# Side-chain substitutions in a minibinder against a plant glutaredoxin domain

The surface covered by the binder is a patch of helices and adjoining loops, bearing tyrosines and basic side chains, on a glutaredoxin domain-containing protein from seed plants (Spermatophyta). The binder is a 66-residue helical miniprotein. All structures and binding effects described here are computed, and none has been measured.

Target sequence: MGSMFSSPQFSKEQMEAALTKAKQIVSSNPVVVFSKTYCGYCTRVKKLLSQLGATFKVIELDRESDGDEVQAALLEWTKQRTVPNVFIGGEHVGGCDSVLEKHQQGKLLPMLKDAAAIPNNPAKV

Starting binder sequence: NNGLSFEQIKEELLDKQMAYPKENGLDPNDDVSYRLHKLYQRYEEKYNAGTFDYDALMREFWEILQ

At the start, the binder's first helix lies against target G40, Y41 and R44, its second helix against target Y38, and the loop between them near target R81. Every substitution is in the binder, and each mutant is made from and compared with the baseline, the best design so far.

## 1. L14Q

Binder L14, in the first helix, packs against target G40, Y41 and R44. With glutamine there, predicted affinity falls sharply, and no reliable bound structure emerges. A polar amide may be a poor replacement for leucine's hydrophobic contact in this setting.

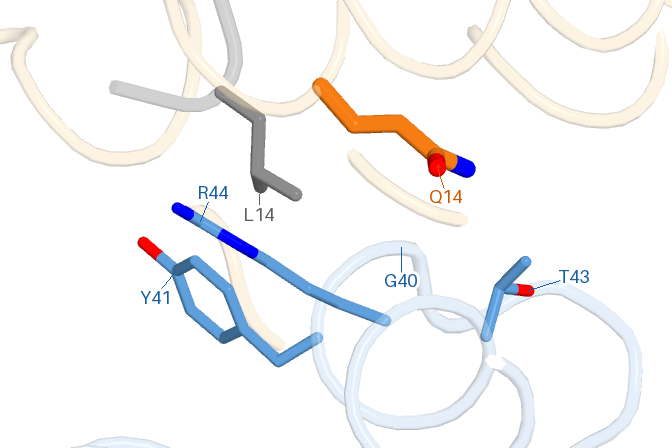
L14Q beside target G40, Y41, T43 and R44, with the old side chain gray, the new one orange and target residues blue. The close-ups each come from a single predicted structure, whose polar contacts are dashed; some don't hold up in repeat predictions, and the text doesn't count them.

## 2. L14V

Valine replaces the same leucine over target G40, Y41 and R44. The mutant is predicted to bind worse, and its placement is uncertain. Valine is shorter and less favorable in helices, so hydrophobicity alone seems insufficient.

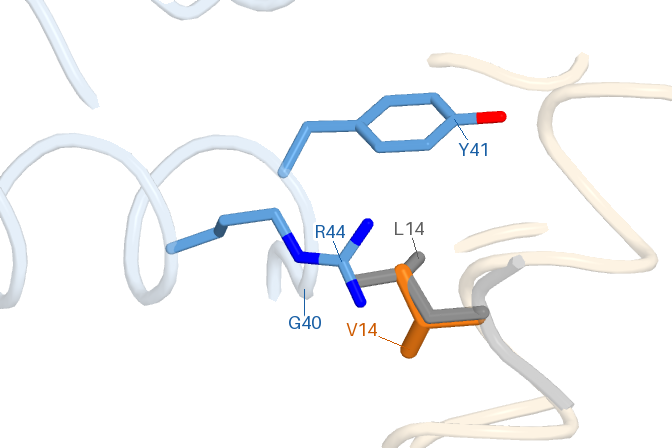
L14V with target G40, Y41 and R44.

## 3. L14Y

Tyrosine now takes over leucine's position against those three target residues. This is expected to hurt, and the complex cannot be modelled with confidence. The ring may be too bulky so close to the target helix.

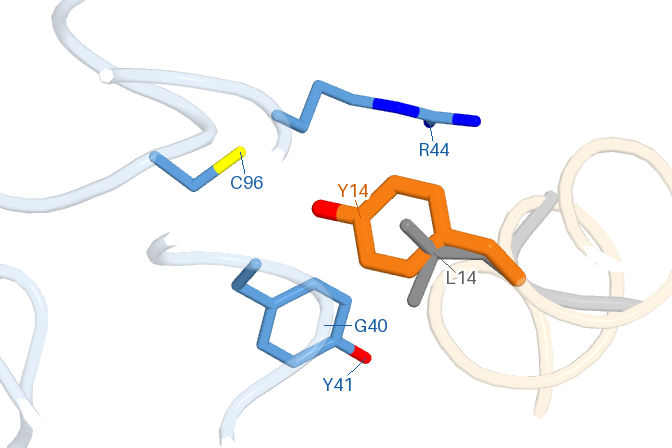
L14Y with target G40, Y41, R44 and C96.

## 4. L26F

Binder L26, in the loop, only grazes target T82. Phenylalanine leaves predicted affinity essentially unchanged, and the baseline stands. The ring makes no lasting target contact, which probably explains the indifference.

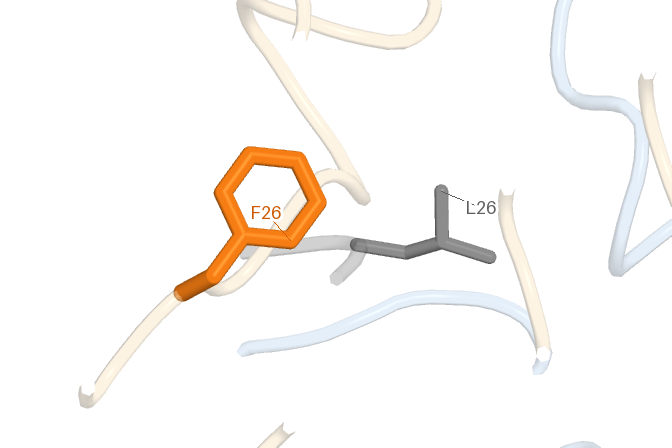
L26F, with no target residue near enough to be drawn.

## 5. Q17R

Binder Q17, in the first helix, rests on target Y41. Predicted affinity rises with arginine, and this mutant becomes the baseline. R17 still packs on Y41, while binder D30 gains a contact with target K36. Arginine's long side chain may cover the ring better, though the gain could also be indirect.

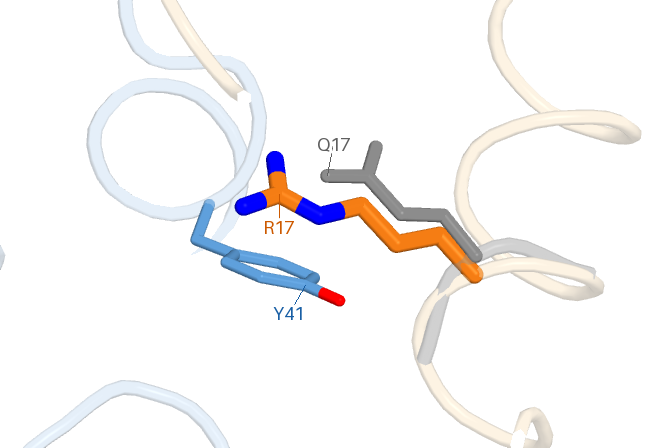
Q17R with target Y41.

## 6. L14Q with R17 present

Glutamine again replaces L14, which still touches target G40, Y41 and R44. The mutant is predicted to bind far worse and has no dependable pose. R17 apparently cannot make up for the lost leucine.

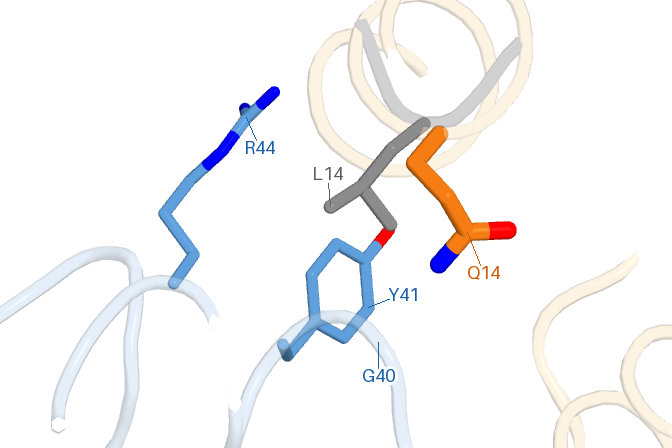
L14Q with target G40, Y41 and R44.

## 7. R17Q, N29S, S33D and W62E

Binder R17 packs on target Y41, N29 brushes K36 and Y38, and S33, in the second helix, packs on Y38. W62, in the third helix, has no stable target contact. Together the substitutions are expected to hurt. Q17 only skims Y41, D33 keeps the Y38 contact, and neither S29 nor E62 engages the target. Undoing Q17R plausibly contributes, but its share cannot be separated.

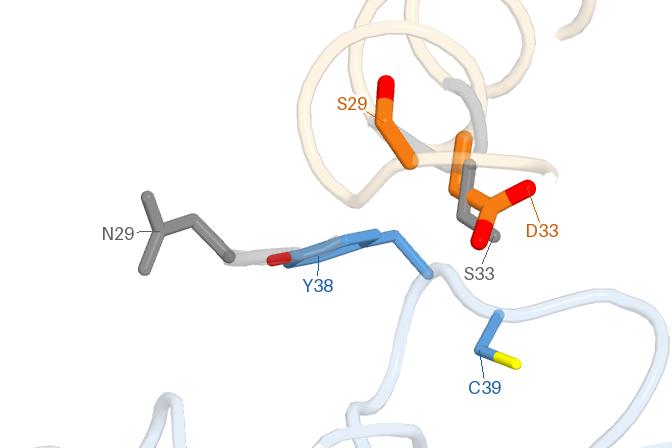
S33D and N29S with target Y38 and C39.

## 8. E11S, D15N, R17Y and H37S

Binder E11 and D15, in the first helix, form salt bridges with target R44, and E11 adds a backbone hydrogen bond to it. R17 lies on target Y41, and H37, in the second helix, on Y38. Predicted affinity falls steeply, leaving no credible complex. Neutralizing both acids facing R44 is a likely cost, although both tyrosine contacts are altered too.

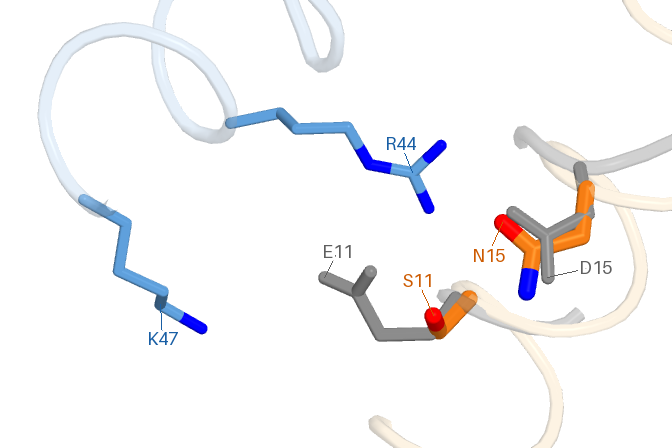
E11S and D15N with target R44 and K47.

## 9. E11Q, R17M, L26N and S33T

Binder E11 pairs with target R44, R17 and S33 touch Y41 and Y38 respectively, and L26 has no persistent contact. This mutant is predicted to bind much worse, with an unresolved pose. Glutamine keeps glutamate's shape without its charge, so the missing salt bridge is one candidate cause among several.

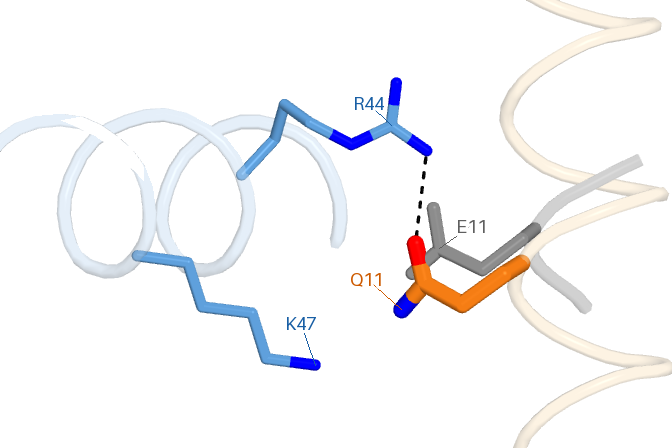
E11Q with target R44 and K47.

## 10. M18W, D27L, P28W and Y34F

Binder M18, in the first helix, packs against target Y41, C96 and L100. In the loop, D27 lightly touches target T82 and P28 meets R81, while Y34, in the second helix, packs on Y38. The set is expected to hurt badly and yields no trustworthy bound model. Two new tryptophans could crowd the interface, but no substitution can be singled out.

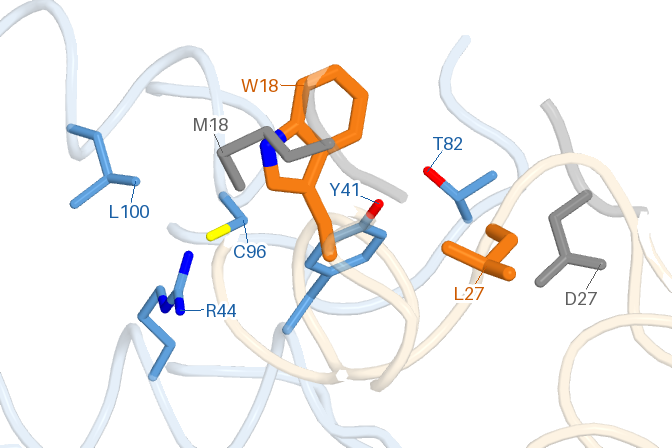
M18W and D27L with target Y41, R44, T82, C96 and L100.

## 11. E11R, L26F, D30P and S33N

Binder E11 pairs with target R44, L26 makes no steady contact, and S33 lies on Y38. D30, in the second helix, forms a salt bridge with target K36 and a hydrogen bond with Q71. Predicted affinity falls a long way, and the binder's position becomes unclear. L26F was neutral alone in the starting design, so the others are likelier causes, particularly the charge reversal beside R44 and the loss of the acid facing K36.

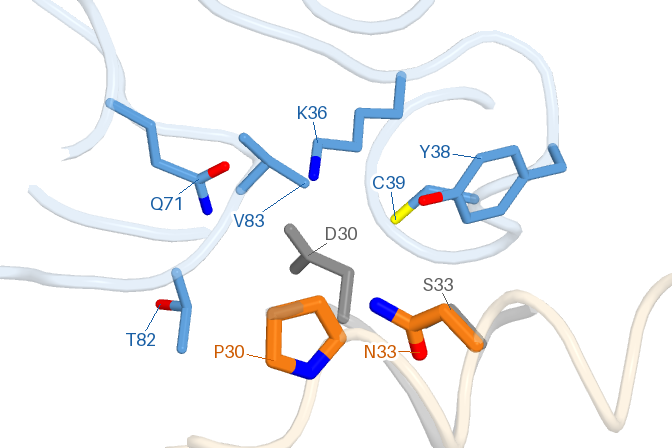
D30P and S33N with target K36, Y38, C39, Q71, T82 and V83.

## 12. Y34I

Binder Y34 packs on target Y38. With isoleucine, the design is predicted to bind far worse and cannot be placed reliably. A branched aliphatic side chain probably cannot reproduce the broad contact between two rings.

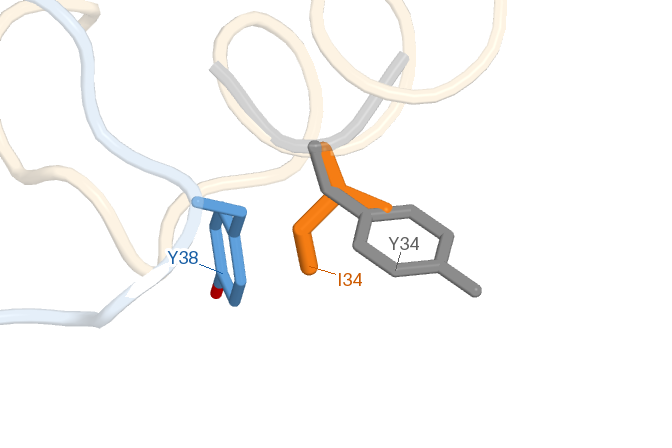
Y34I with target Y38.

## 13. L14V with R17 present

Valine is tried again for the leucine touching target G40, Y41 and R44. The predicted loss of affinity is large, and no convincing pose is found. Short reach and weak helix preference remain plausible explanations.

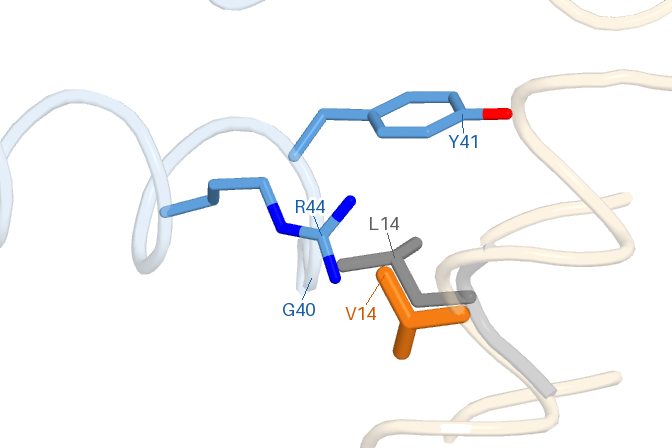
L14V with target G40, Y41 and R44.

## 14. L14T

Threonine replaces L14 over the same target patch. It is expected to hurt severely, again leaving the complex ill defined. Threonine shares valine's branched shape and may share its drawbacks.

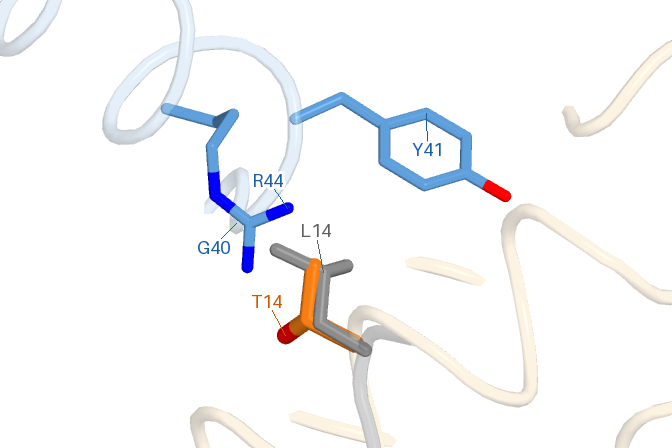
L14T with target G40, Y41 and R44.

## 15. P21D

Binder P21, in the first helix, has no steady contact with the target. With aspartate, predicted affinity rises sharply, giving a new baseline. D21 hydrogen-bonds to target Y41, and binder P28 now packs on that ring too. A carboxylate suits a tyrosine hydroxyl, and removing proline may also steady the helix.

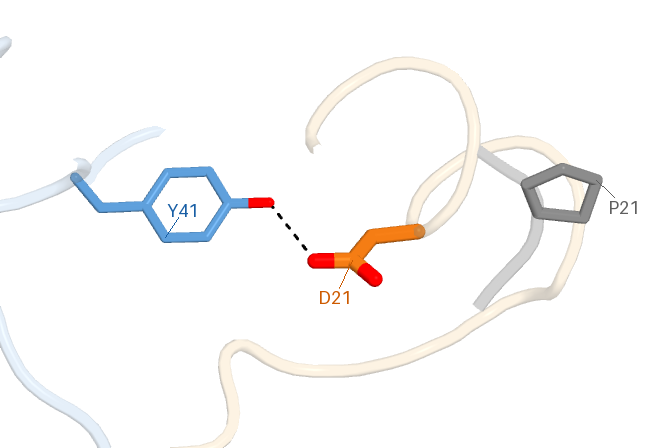
P21D with target Y41.

## 16. E11D

In this baseline, binder E11 forms salt bridges with target R44 and K47. Shortening it to aspartate makes no appreciable difference to predicted binding, and the change is not kept. D11 retains the K47 bridge and meets R44 through a backbone hydrogen bond, suggesting that charge matters more than length.

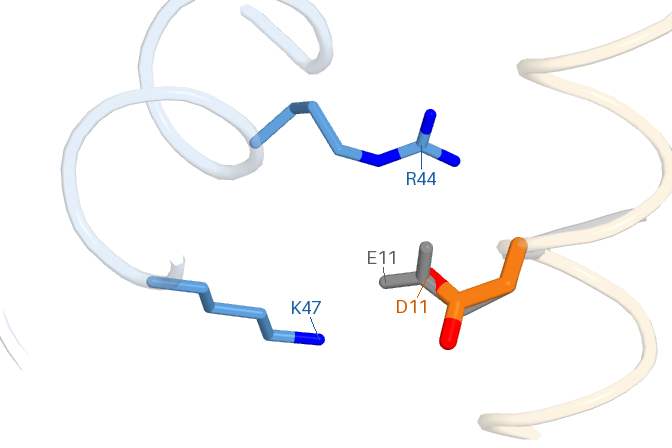
E11D with target R44 and K47.

## 17. R17V

Binder R17 still lies against target Y41. The valine mutant is predicted to bind about equally well, so arginine stays. V17 packs on Y41, although binder L14 loses its contact with that ring. With D21 present, position 17 seems not to need a positive charge.

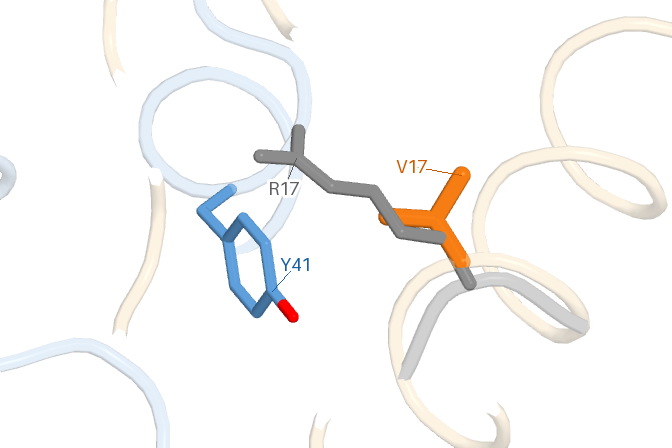
R17V with target Y41.

## 18. R17W

Tryptophan replaces the arginine on target Y41. Predicted affinity falls. W17 also packs on Y41, so the contacts do not explain the loss, though the rigid indole may fit awkwardly.

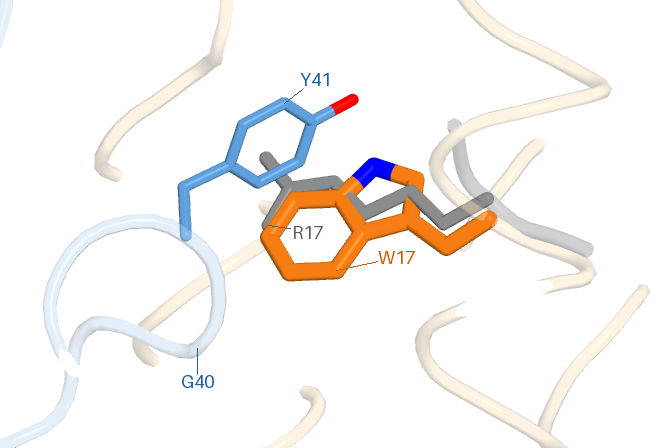
R17W with target G40 and Y41.

## 19. E11D, L14Q, P28N and E63A

Binder E11 bridges target R44 and K47, L14 packs on G40, Y41 and R44, and P28 touches Y41 and T82. E63, in the third helix, has no regular target contact. The mutant is predicted to bind better and becomes the baseline.

D11 keeps the K47 salt bridge and makes a backbone hydrogen bond to R44. Q14 packs on G40 and R44 but not Y41, and A63 stays clear of the target. N28 packs on Y41 and hydrogen-bonds to the backbone of target V83, while binder D27 gains a hydrogen bond to T82.

The loop's new bonds may supply the gain, but only E11D was tested alone on this baseline, and it was neutral. L14Q, twice predicted to be very damaging, is accommodated here, perhaps because D21 and N28 now hold Y41.

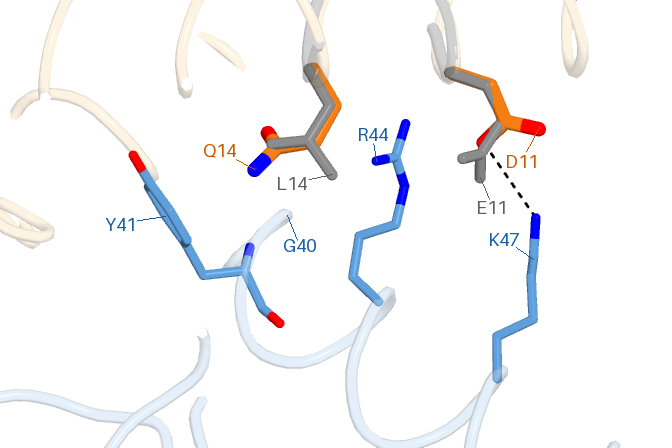
L14Q and E11D with target G40, Y41, R44 and K47.

## The resulting design

The best design overall is mutant 19, carrying E11D, L14Q, Q17R, P21D, P28N and E63A. It is predicted to bind far better than the starting design, with a confidently modelled interface.

Final binder sequence: NNGLSFEQIKDELQDKRMAYDKENGLDNNDDVSYRLHKLYQRYEEKYNAGTFDYDALMREFWAILQ

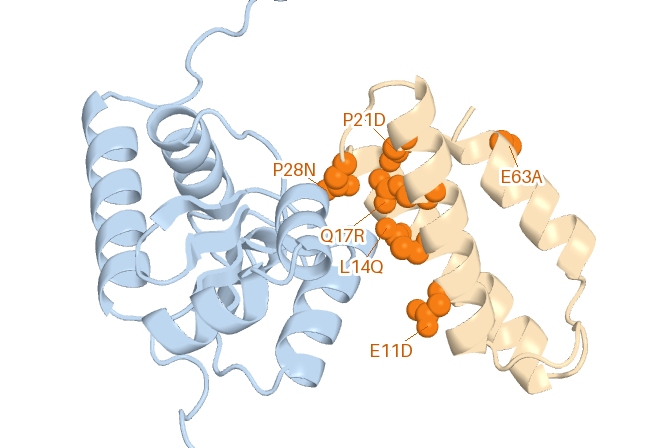
The final complex, with the target pale blue, the binder pale orange and side chains that differ from the start as orange spheres.

## What the predictions favor

Target Y41 is central to the modelled interface. The predictions favor surrounding it with packing from binder positions 17, 18 and 28, and a hydrogen bond from aspartate at 21, the most helpful single substitution. Position 17 accepts arginine or valine, whereas tryptophan is disfavored. At 14, leucine is preferred to valine, threonine and tyrosine, and glutamine succeeds only in the final combination.

The target's basic residues appear to want acids: binder 11 for K47, 15 for R44 and 30 for K36. Every mutant removing one is predicted to bind far worse, though always alongside other changes. Target Y38 is covered by binder S33, Y34 and H37, and replacing Y34 with isoleucine is best avoided. In the loop, the favored design places polar side chains at 27 and 28, hydrogen-bonded to target T82 and the V83 backbone, while extra bulk at 26 brings no predicted benefit.